Student: The target is a cyclic nucleotide-binding domain-containing protein from Nitrospirota.

Target sequence: MPDLATEIKTQSLLRGLEHAEVVKIASLLETARFAKDEYVFKESTPCRGVYMIRSGRIEISKTTADGWRQPLVLLARDHFLGEIALLERSNHATDARAIDPAELYVLADTAFEELERTDPVLMLKIIKNIAIIGGLNVRRMNEKFLKALVNY

Starting minibinder: GESAAEILKLIKKELKNSDYYLFALLLYFARAMNRGYPIEVLEEIFEEVEKRGDNFTIAEMISKLKEYEKRNSDEETNKKIRKMIKTLRAKIQ

In silico complex, binder last:
């Protein structure tokens, strides 16, 4: 029987964690399942935790003032979502919707706050993994902007 | 609380030379602000962004400081917040 720690070691949120740290995270995880078109979370709602995708695909989107859904990104296995709202302790800035049946691991907000209190080294590693993705996205956006200017 | 100061110390020690340092500081600033951590935590992060920040990071911190001031009722804290905003605005002008 494969253990959860082995299954989750590929998750990008857990990159660079030692085995004991992965085991600790595994002990804190919940599982959540979403049917096609079910929302993992909605814009402007409180954060429940950070989600790591085991299977299925999650569309991140915003709703425009006139009610149209604007897709922003599609996330799949080993991606994570909800991390900004969790880390910042803020409401979600986007919708997250399963576009096919999905199974996610959940590190609840309460478990995250306990880790912050009791395991600052592990907390740092999670913050680092979140920041790496955020920093890469900013750099990628700047490069696209510069390429557009040069091609004029 | 006390764990916030320790985590900030670790961020500065372990991430300072990385391409994502400023983004990590912004994330933790928002957390410190929204969790009501001592103003000293906010001030320490502000100092790092003042010293090292790019225009994006500075603009984001100004936005977060304005939201904090809007909901915070302690005038002593808000005087410090307004001074931080003024300092950061001068750097992107």
């Amino acid at each position: 029987m494969p253990d959860l720690a082995t299954e989750i070691k590929t998750q990008s949120l857990l990159r660079g964690l030692e085995h004991a740290e992965v085991v600790k995270i595994a002990s804190l995880l919940e599982t959540a399942r979403f049917a096609k078109d079910e929302y993992v979370f909605k814009e402007s709602t409180p954060c429940r935790g950070v989600y790591m995708i085991r299977s299925g695909r999650i569309e991140i989107s915003k709703t425009t003032a006139d009610g149209w859904r604007q897709p922003l990104v599609l996330l799949a296995r080993d991606h994570f979502l909800g991390e900004i709202a969790l880390l910042e302790r803020s409401n979600h800035a986007t919708d997250a919707r399963a576009i096919d049946p999905a199974e996610l691991y959940v590190l609840a907000d309460t478990a995250f706050e306990e880790l912050e209190r009791t395991d600052p080294v592990l907390m740092l590693k999670i913050i680092k993994n979140i920041a790496i993705i955020g920093g890469l996205n900013v750099r990628r956006m700047n490069e696209k902007f510069l390429k557009a200017l040069v091609n004029y | 609380g006390e764990s916030a100061a320790e985590i900030l110390k670790l961020i500065k020690k372990e991430l300072k030379n990385s391409d994502y340092y400023l983004f990590a500081l912004l994330l933790y600033f928002a957390r410190a602000m929204n969790r009501g951590y001592p103003i000293e935590v906010l001030e320490e992060i502000f100092e790092e962004v003042e010293k090292r920040g790019d225009n994006f990071t500075i603009a984001e911190m100004i936005s977060k400081l304005k939201e904090y001031e809007k909901r915070n009722s302690d005038e002593e804290t808000n005087k410090k917040i307004r001074k931080m905003i003024k300092t950061l605005r001068a750097k992107i002008q």

Tutor: Every structure and binding outcome here is a computed prediction, not a measurement.

Student: Binder Leu15, in helix 1, rests against target Leu124 and Lys128. True or false: the L15W variant would outperform the starting design, our template.

Tutor: False, it is predicted to underperform badly. Tryptophan keeps both contacts and reaches target Ile127, but binder Ile11 loses Ile127, and binder Leu10 loses target Pro120 and Val121. The bulky ring probably unseats the helix.

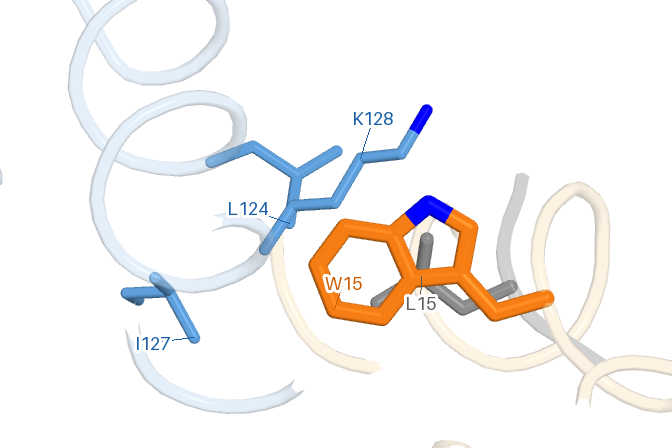
L15W beside target Leu124, Ile127 and Lys128, with the old side chain gray, the new one orange and target residues blue. The close-ups each come from a single predicted structure, whose polar contacts are dashed; only those that persist from model to model count as bonds in the text.

Student: Binder Phe23, in helix 2, touches target Ala131 and Gly134. Is the F23H variant predicted to be the better binder?

Tutor: No, predicted worse. Histidine trades both for target Gly135, and binder Leu27 shifts away from target Ile84 and Glu88. A polar ring may suit this nonpolar patch poorly.

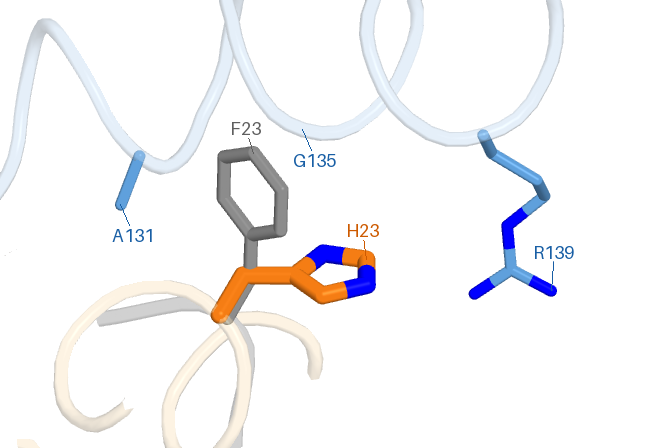
F23H near target Ala131, Gly135 and Arg139, with the old binder laid onto the new pose.

Student: Binder Arg35, in helix 2, forms salt bridges with target Glu113 and Glu116 but lies against the target's positive Arg89. How would R35Y change engagement?

Tutor: It weakens predicted engagement. Tyrosine touches Arg89 and hydrogen-bonds to Glu113, which apparently does not repay losing the salt bridges and fitting in a rigid ring.

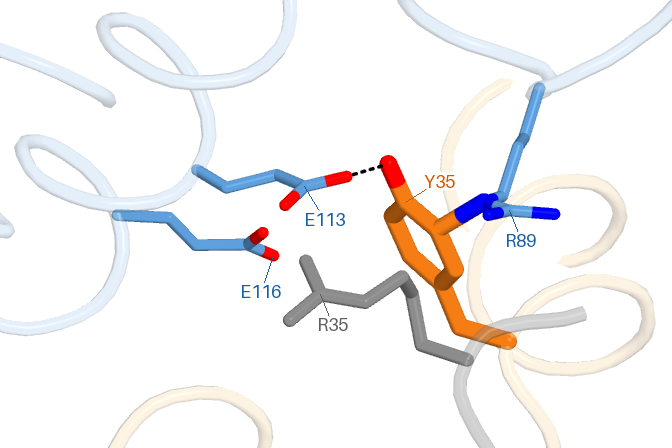
R35Y with target Arg89, Glu113 and Glu116.

Student: Binder Ser18 sits in a loop without lasting target contact. Were the binder to carry S18T, how would it fare?

Tutor: Likely better than the template, by prediction, so this variant becomes the template. Threonine makes no lasting contact either, leaving the gain unexplained.

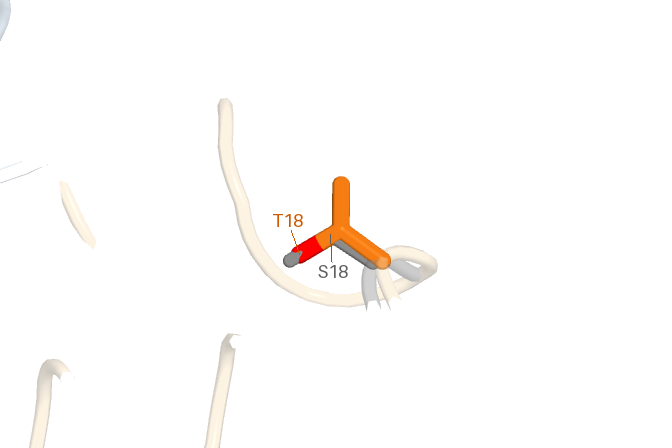
S18T, with no target residue close enough to draw.

Student: Binder Arg31, in helix 2, hydrogen-bonds to the target backbone at Leu86 and Leu87, touches Leu87, Glu88 and Phe112, and forms a salt bridge with Glu116. Rate R31K as a replacement.

Tutor: Very harmful, the prediction suggests. The variant has no reliable modelled placement on the target. Lysine keeps the charge, but its single amine probably cannot replace arginine's branched set of hydrogen-bond donors.

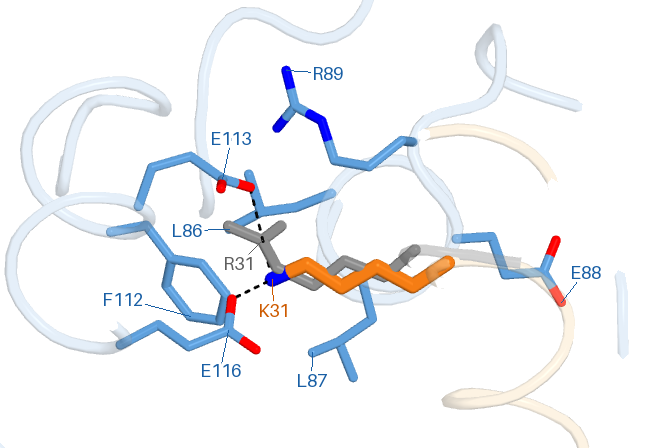
R31K with target residues including Leu86, Leu87 and Glu116.

Student: In this template, binder Arg35 lies against target Arg89 and pairs with target Glu116. True or false: the R35M variant would outperform the template.

Tutor: True, it is predicted to, and R35M joins S18T in the template. Methionine nestles against target Arg89 and Glu113 without charge repulsion. Tyrosine also removes the charge yet does worse, so methionine's slim, flexible shape probably matters too.

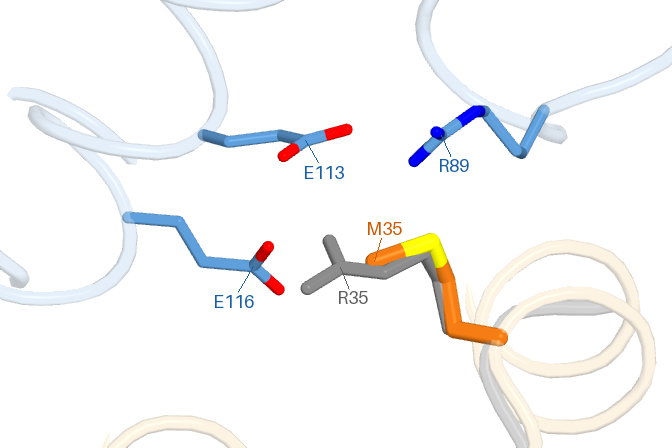
R35M with target Arg89, Glu113 and Glu116.

Student: Binder Tyr37, in a loop, hydrogen-bonds to target Glu116. Is the Y37I variant predicted to be the better binder?

Tutor: No, predicted far worse. Isoleucine makes no lasting target contact, and binder Arg31 now sits near the like charge of target Arg89. The tyrosine hydroxyl may help organize the polar contacts around Glu116.

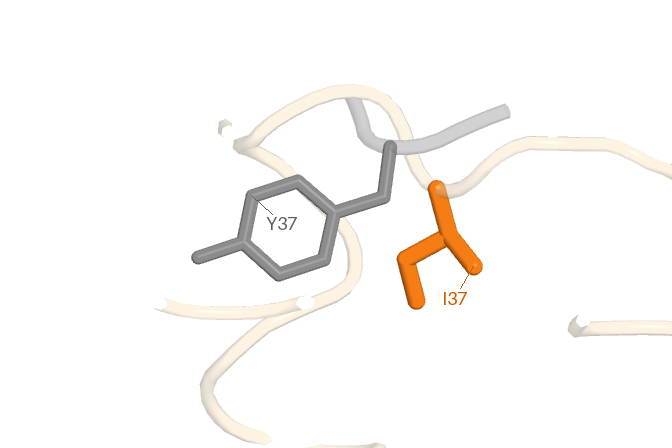
Y37I, with the old binder laid onto the new pose and no target residue close enough to draw.

Student: Binder Thr57, in helix 4, has no persistent target contact. How would T57A change engagement?

Tutor: It leaves predicted engagement about unchanged, so the template keeps threonine. Alanine also stays clear of the target, which probably explains the tie.

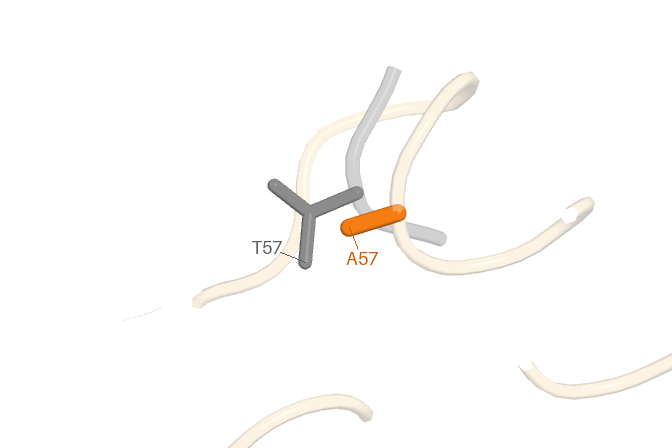
T57A, with no target residue near enough to show.

Student: Binder Arg31 still links the target's Leu86 and Leu87 backbone with Glu116. Were the binder to carry R31H, how would it fare?

Tutor: It is expected to fare far worse than the template. Histidine hydrogen-bonds to the Leu87 backbone and Glu116, but loses the Leu86 bond, the salt bridge and contact with target Glu88 and Phe112. It is probably too short and too seldom charged.

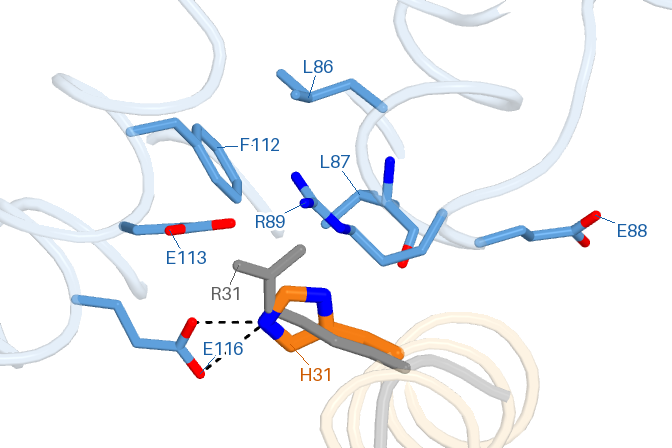
R31H with target residues including Leu86, Leu87, Phe112 and Glu116.

Student: With binder Arg31 making those same contacts, rate R31K now that the template carries Met35.

Tutor: Very harmful again in the prediction. Here lysine keeps the salt bridge to target Glu116, but makes neither backbone bond and sits near positive target Arg89. Binder Tyr28 also loses target Glu116 and Ile127. Charge alone appears insufficient.

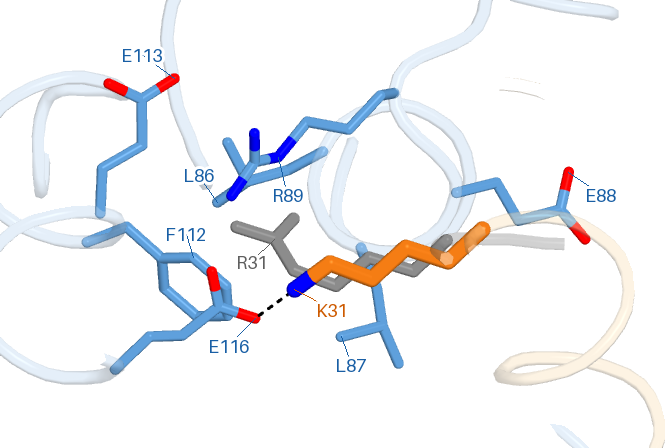
R31K with target residues including Leu87, Glu88, Arg89 and Glu116.

Student: Binder Tyr20, in a loop, lies against target Lys128, Ala131 and Ile132. True or false: the Y20F variant would outperform the template.

Tutor: False, the two are predicted to tie, and tyrosine stays. Phenylalanine touches the same residues, suggesting that the ring does the work and the hydroxyl is dispensable.

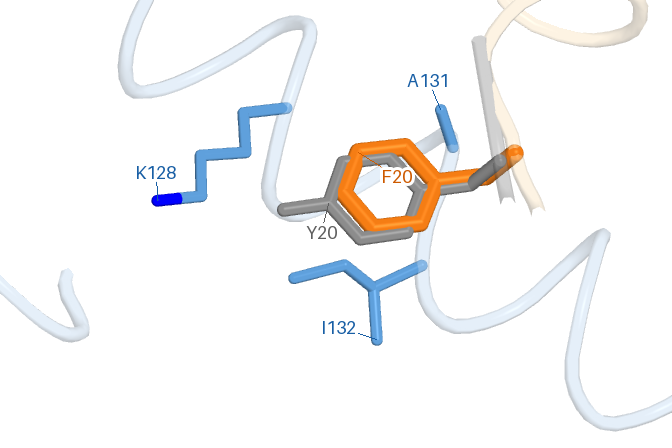
Y20F with target Lys128, Ala131 and Ile132.

Student: Binder Phe23 now touches target Ile84, Ala131 and Gly134. Is the F23T variant predicted to be the better binder?

Tutor: No, predicted comparable, so the template stands. Threonine keeps Ala131 and reaches target Leu136. Binder Leu27 gains Ala131, while binder Asp19 loses its salt bridge to target Arg139. These shifts may roughly cancel.

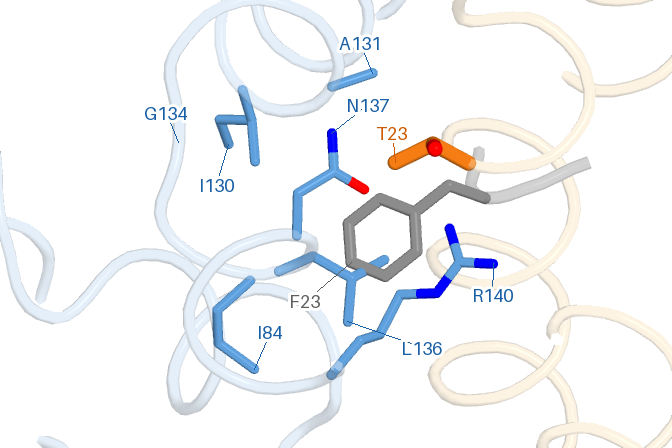
F23T with target residues including Ile84, Ala131, Gly134 and Leu136.

Student: Binder Leu42, in helix 3, makes no lasting target contact. How would L42I change engagement?

Tutor: Modelled engagement stays about the same, and leucine remains. Isoleucine does not engage the target either, and the binder presumably accommodates a similar hydrophobic side chain.

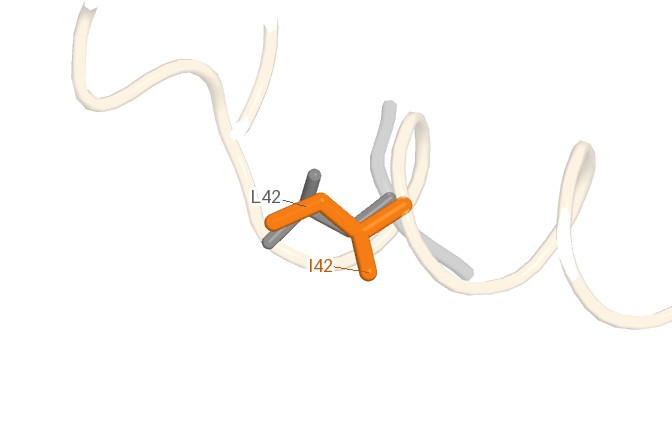
L42I, with no target residue close enough to draw.

Student: Binder Glu6, in helix 1, leans on target Pro120. Were the binder to carry E6Y, how would it fare?

Tutor: Likely on par with the template, by prediction, so it is not adopted. Tyrosine meets only the same proline, and its ring seems to add nothing useful.

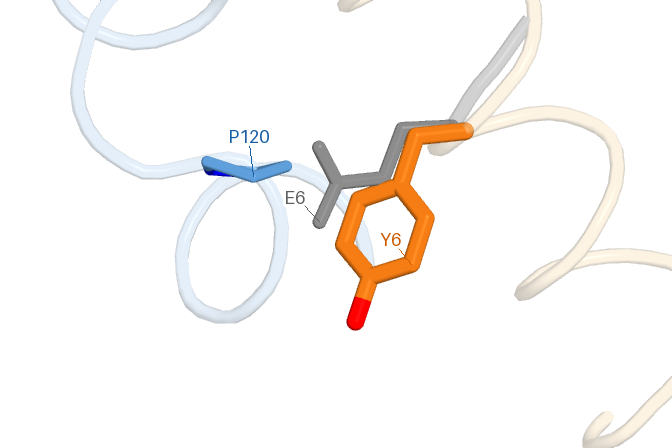
E6Y beside target Pro120.

Student: Binder Tyr37 offers its hydroxyl to target Glu116. Rate Y37A as a replacement.

Tutor: Harmful, according to the prediction. Alanine cannot make that bond, and binder Leu27 loses target Ile84 and Glu88, as it does with Y37I. Both variants point to the hydrogen bond's value. Isoleucine's larger penalty might reflect an awkward fit of its branched side chain in the loop.

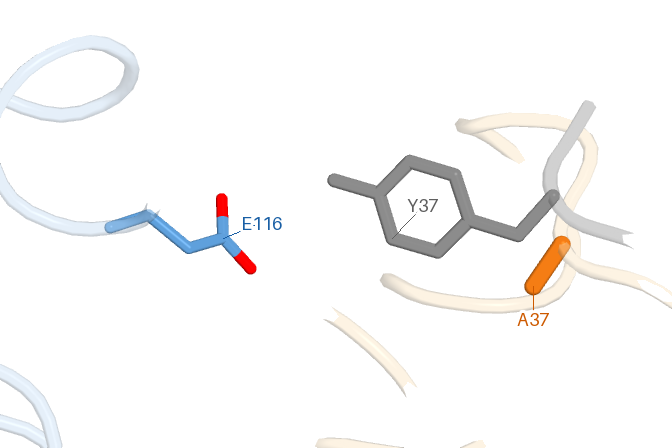
Y37A with target Glu116.

Student: Binder Leu27, in helix 2, sits against target Ile84, Leu87 and Glu88. True or false: the L27M variant would outperform the template.

Tutor: False, a tie is predicted, and leucine stays. Methionine keeps Leu87 and Glu88 and exchanges Ile84 for target Ile130 and Ala131. One hydrophobic fit seems about as good as the other.

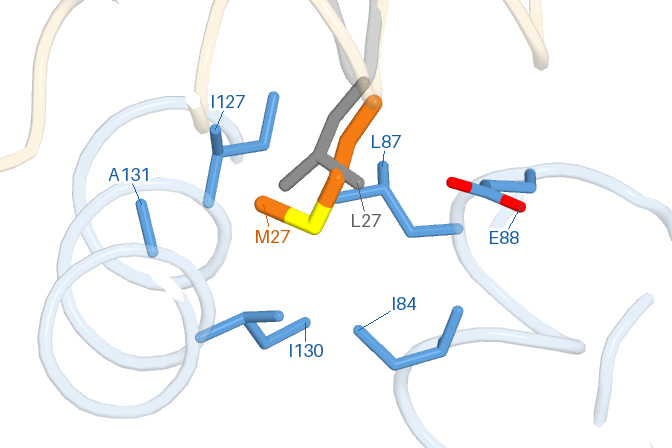
L27M with target residues including Ile84, Leu87, Ile130 and Ala131.

Student: Binder Phe23 still covers target Ile84, Ala131 and Gly134. Is the F23L variant predicted to be the better binder?

Tutor: No, predicted comparable, so phenylalanine remains. Leucine keeps Ala131 and Gly134 while giving up Ile84. Leucine and threonine both retain Ala131 and tie, whereas histidine loses it and does worse, so that contact may matter more than having a ring.

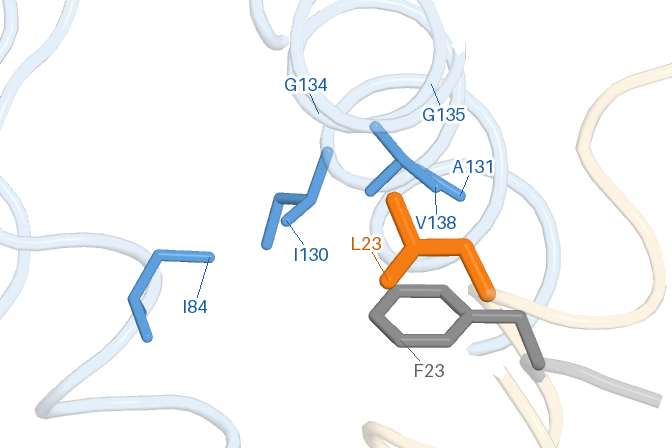
F23L with target residues including Ile84, Ala131 and Gly134.

Student: Binder Arg31 bonds to the backbone of target Leu86 and Leu87 and pairs with target Glu116. How would R31D change engagement?

Tutor: It greatly weakens predicted engagement, and no dependable bound arrangement emerges. Aspartate is short, cannot donate those hydrogen bonds, and probably repels Glu116.

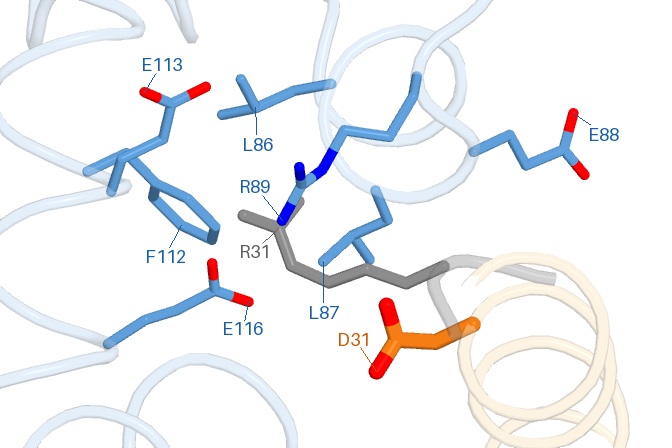
R31D with target residues including Leu86, Leu87, Glu88 and Glu116.

Student: Which design is best overall?

Tutor: The template carrying S18T and R35M. It is predicted to bind better than the starting design, and its interface is modelled with confidence.

Final sequence: GESAAEILKLIKKELKNTDYYLFALLLYFARAMNMGYPIEVLEEIFEEVEKRGDNFTIAEMISKLKEYEKRNSDEETNKKIRKMIKTLRAKIQ

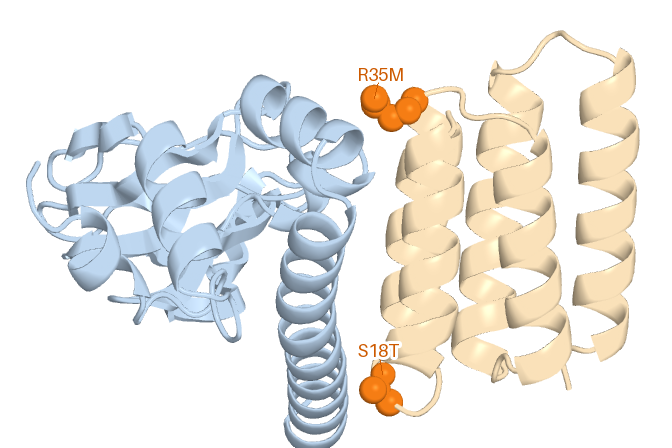
The whole final complex, with the target pale blue, the binder pale orange, and the replaced side chains Thr18 and Met35 as orange spheres.

Student: What does this target want from a binder?

Tutor: The predictions favor a polar anchor around target Glu116. Binder Arg31 pairs with it while bonding to the target's Leu86 and Leu87 backbone, and binder Tyr28 and Tyr37 add hydrogen bonds to the same glutamate. Beside target Arg89, they favor a neutral, flexible methionine at binder position 35. Threonine is preferred to serine at binder position 18, for reasons the contacts do not reveal.

Much of the remaining modelled interface is hydrophobic. Binder Ile7, Leu10, Ile11 and Leu15 follow the target helix from Pro120 to Lys128, though only position 15 is varied here. Further along the binder there is latitude: tyrosine or phenylalanine at 20, phenylalanine, leucine or threonine at 23, and leucine or methionine at 27.

The predictions argue against lysine, histidine or aspartate at binder position 31, isoleucine or alanine at 37, tryptophan at 15, histidine at 23 and tyrosine at 35.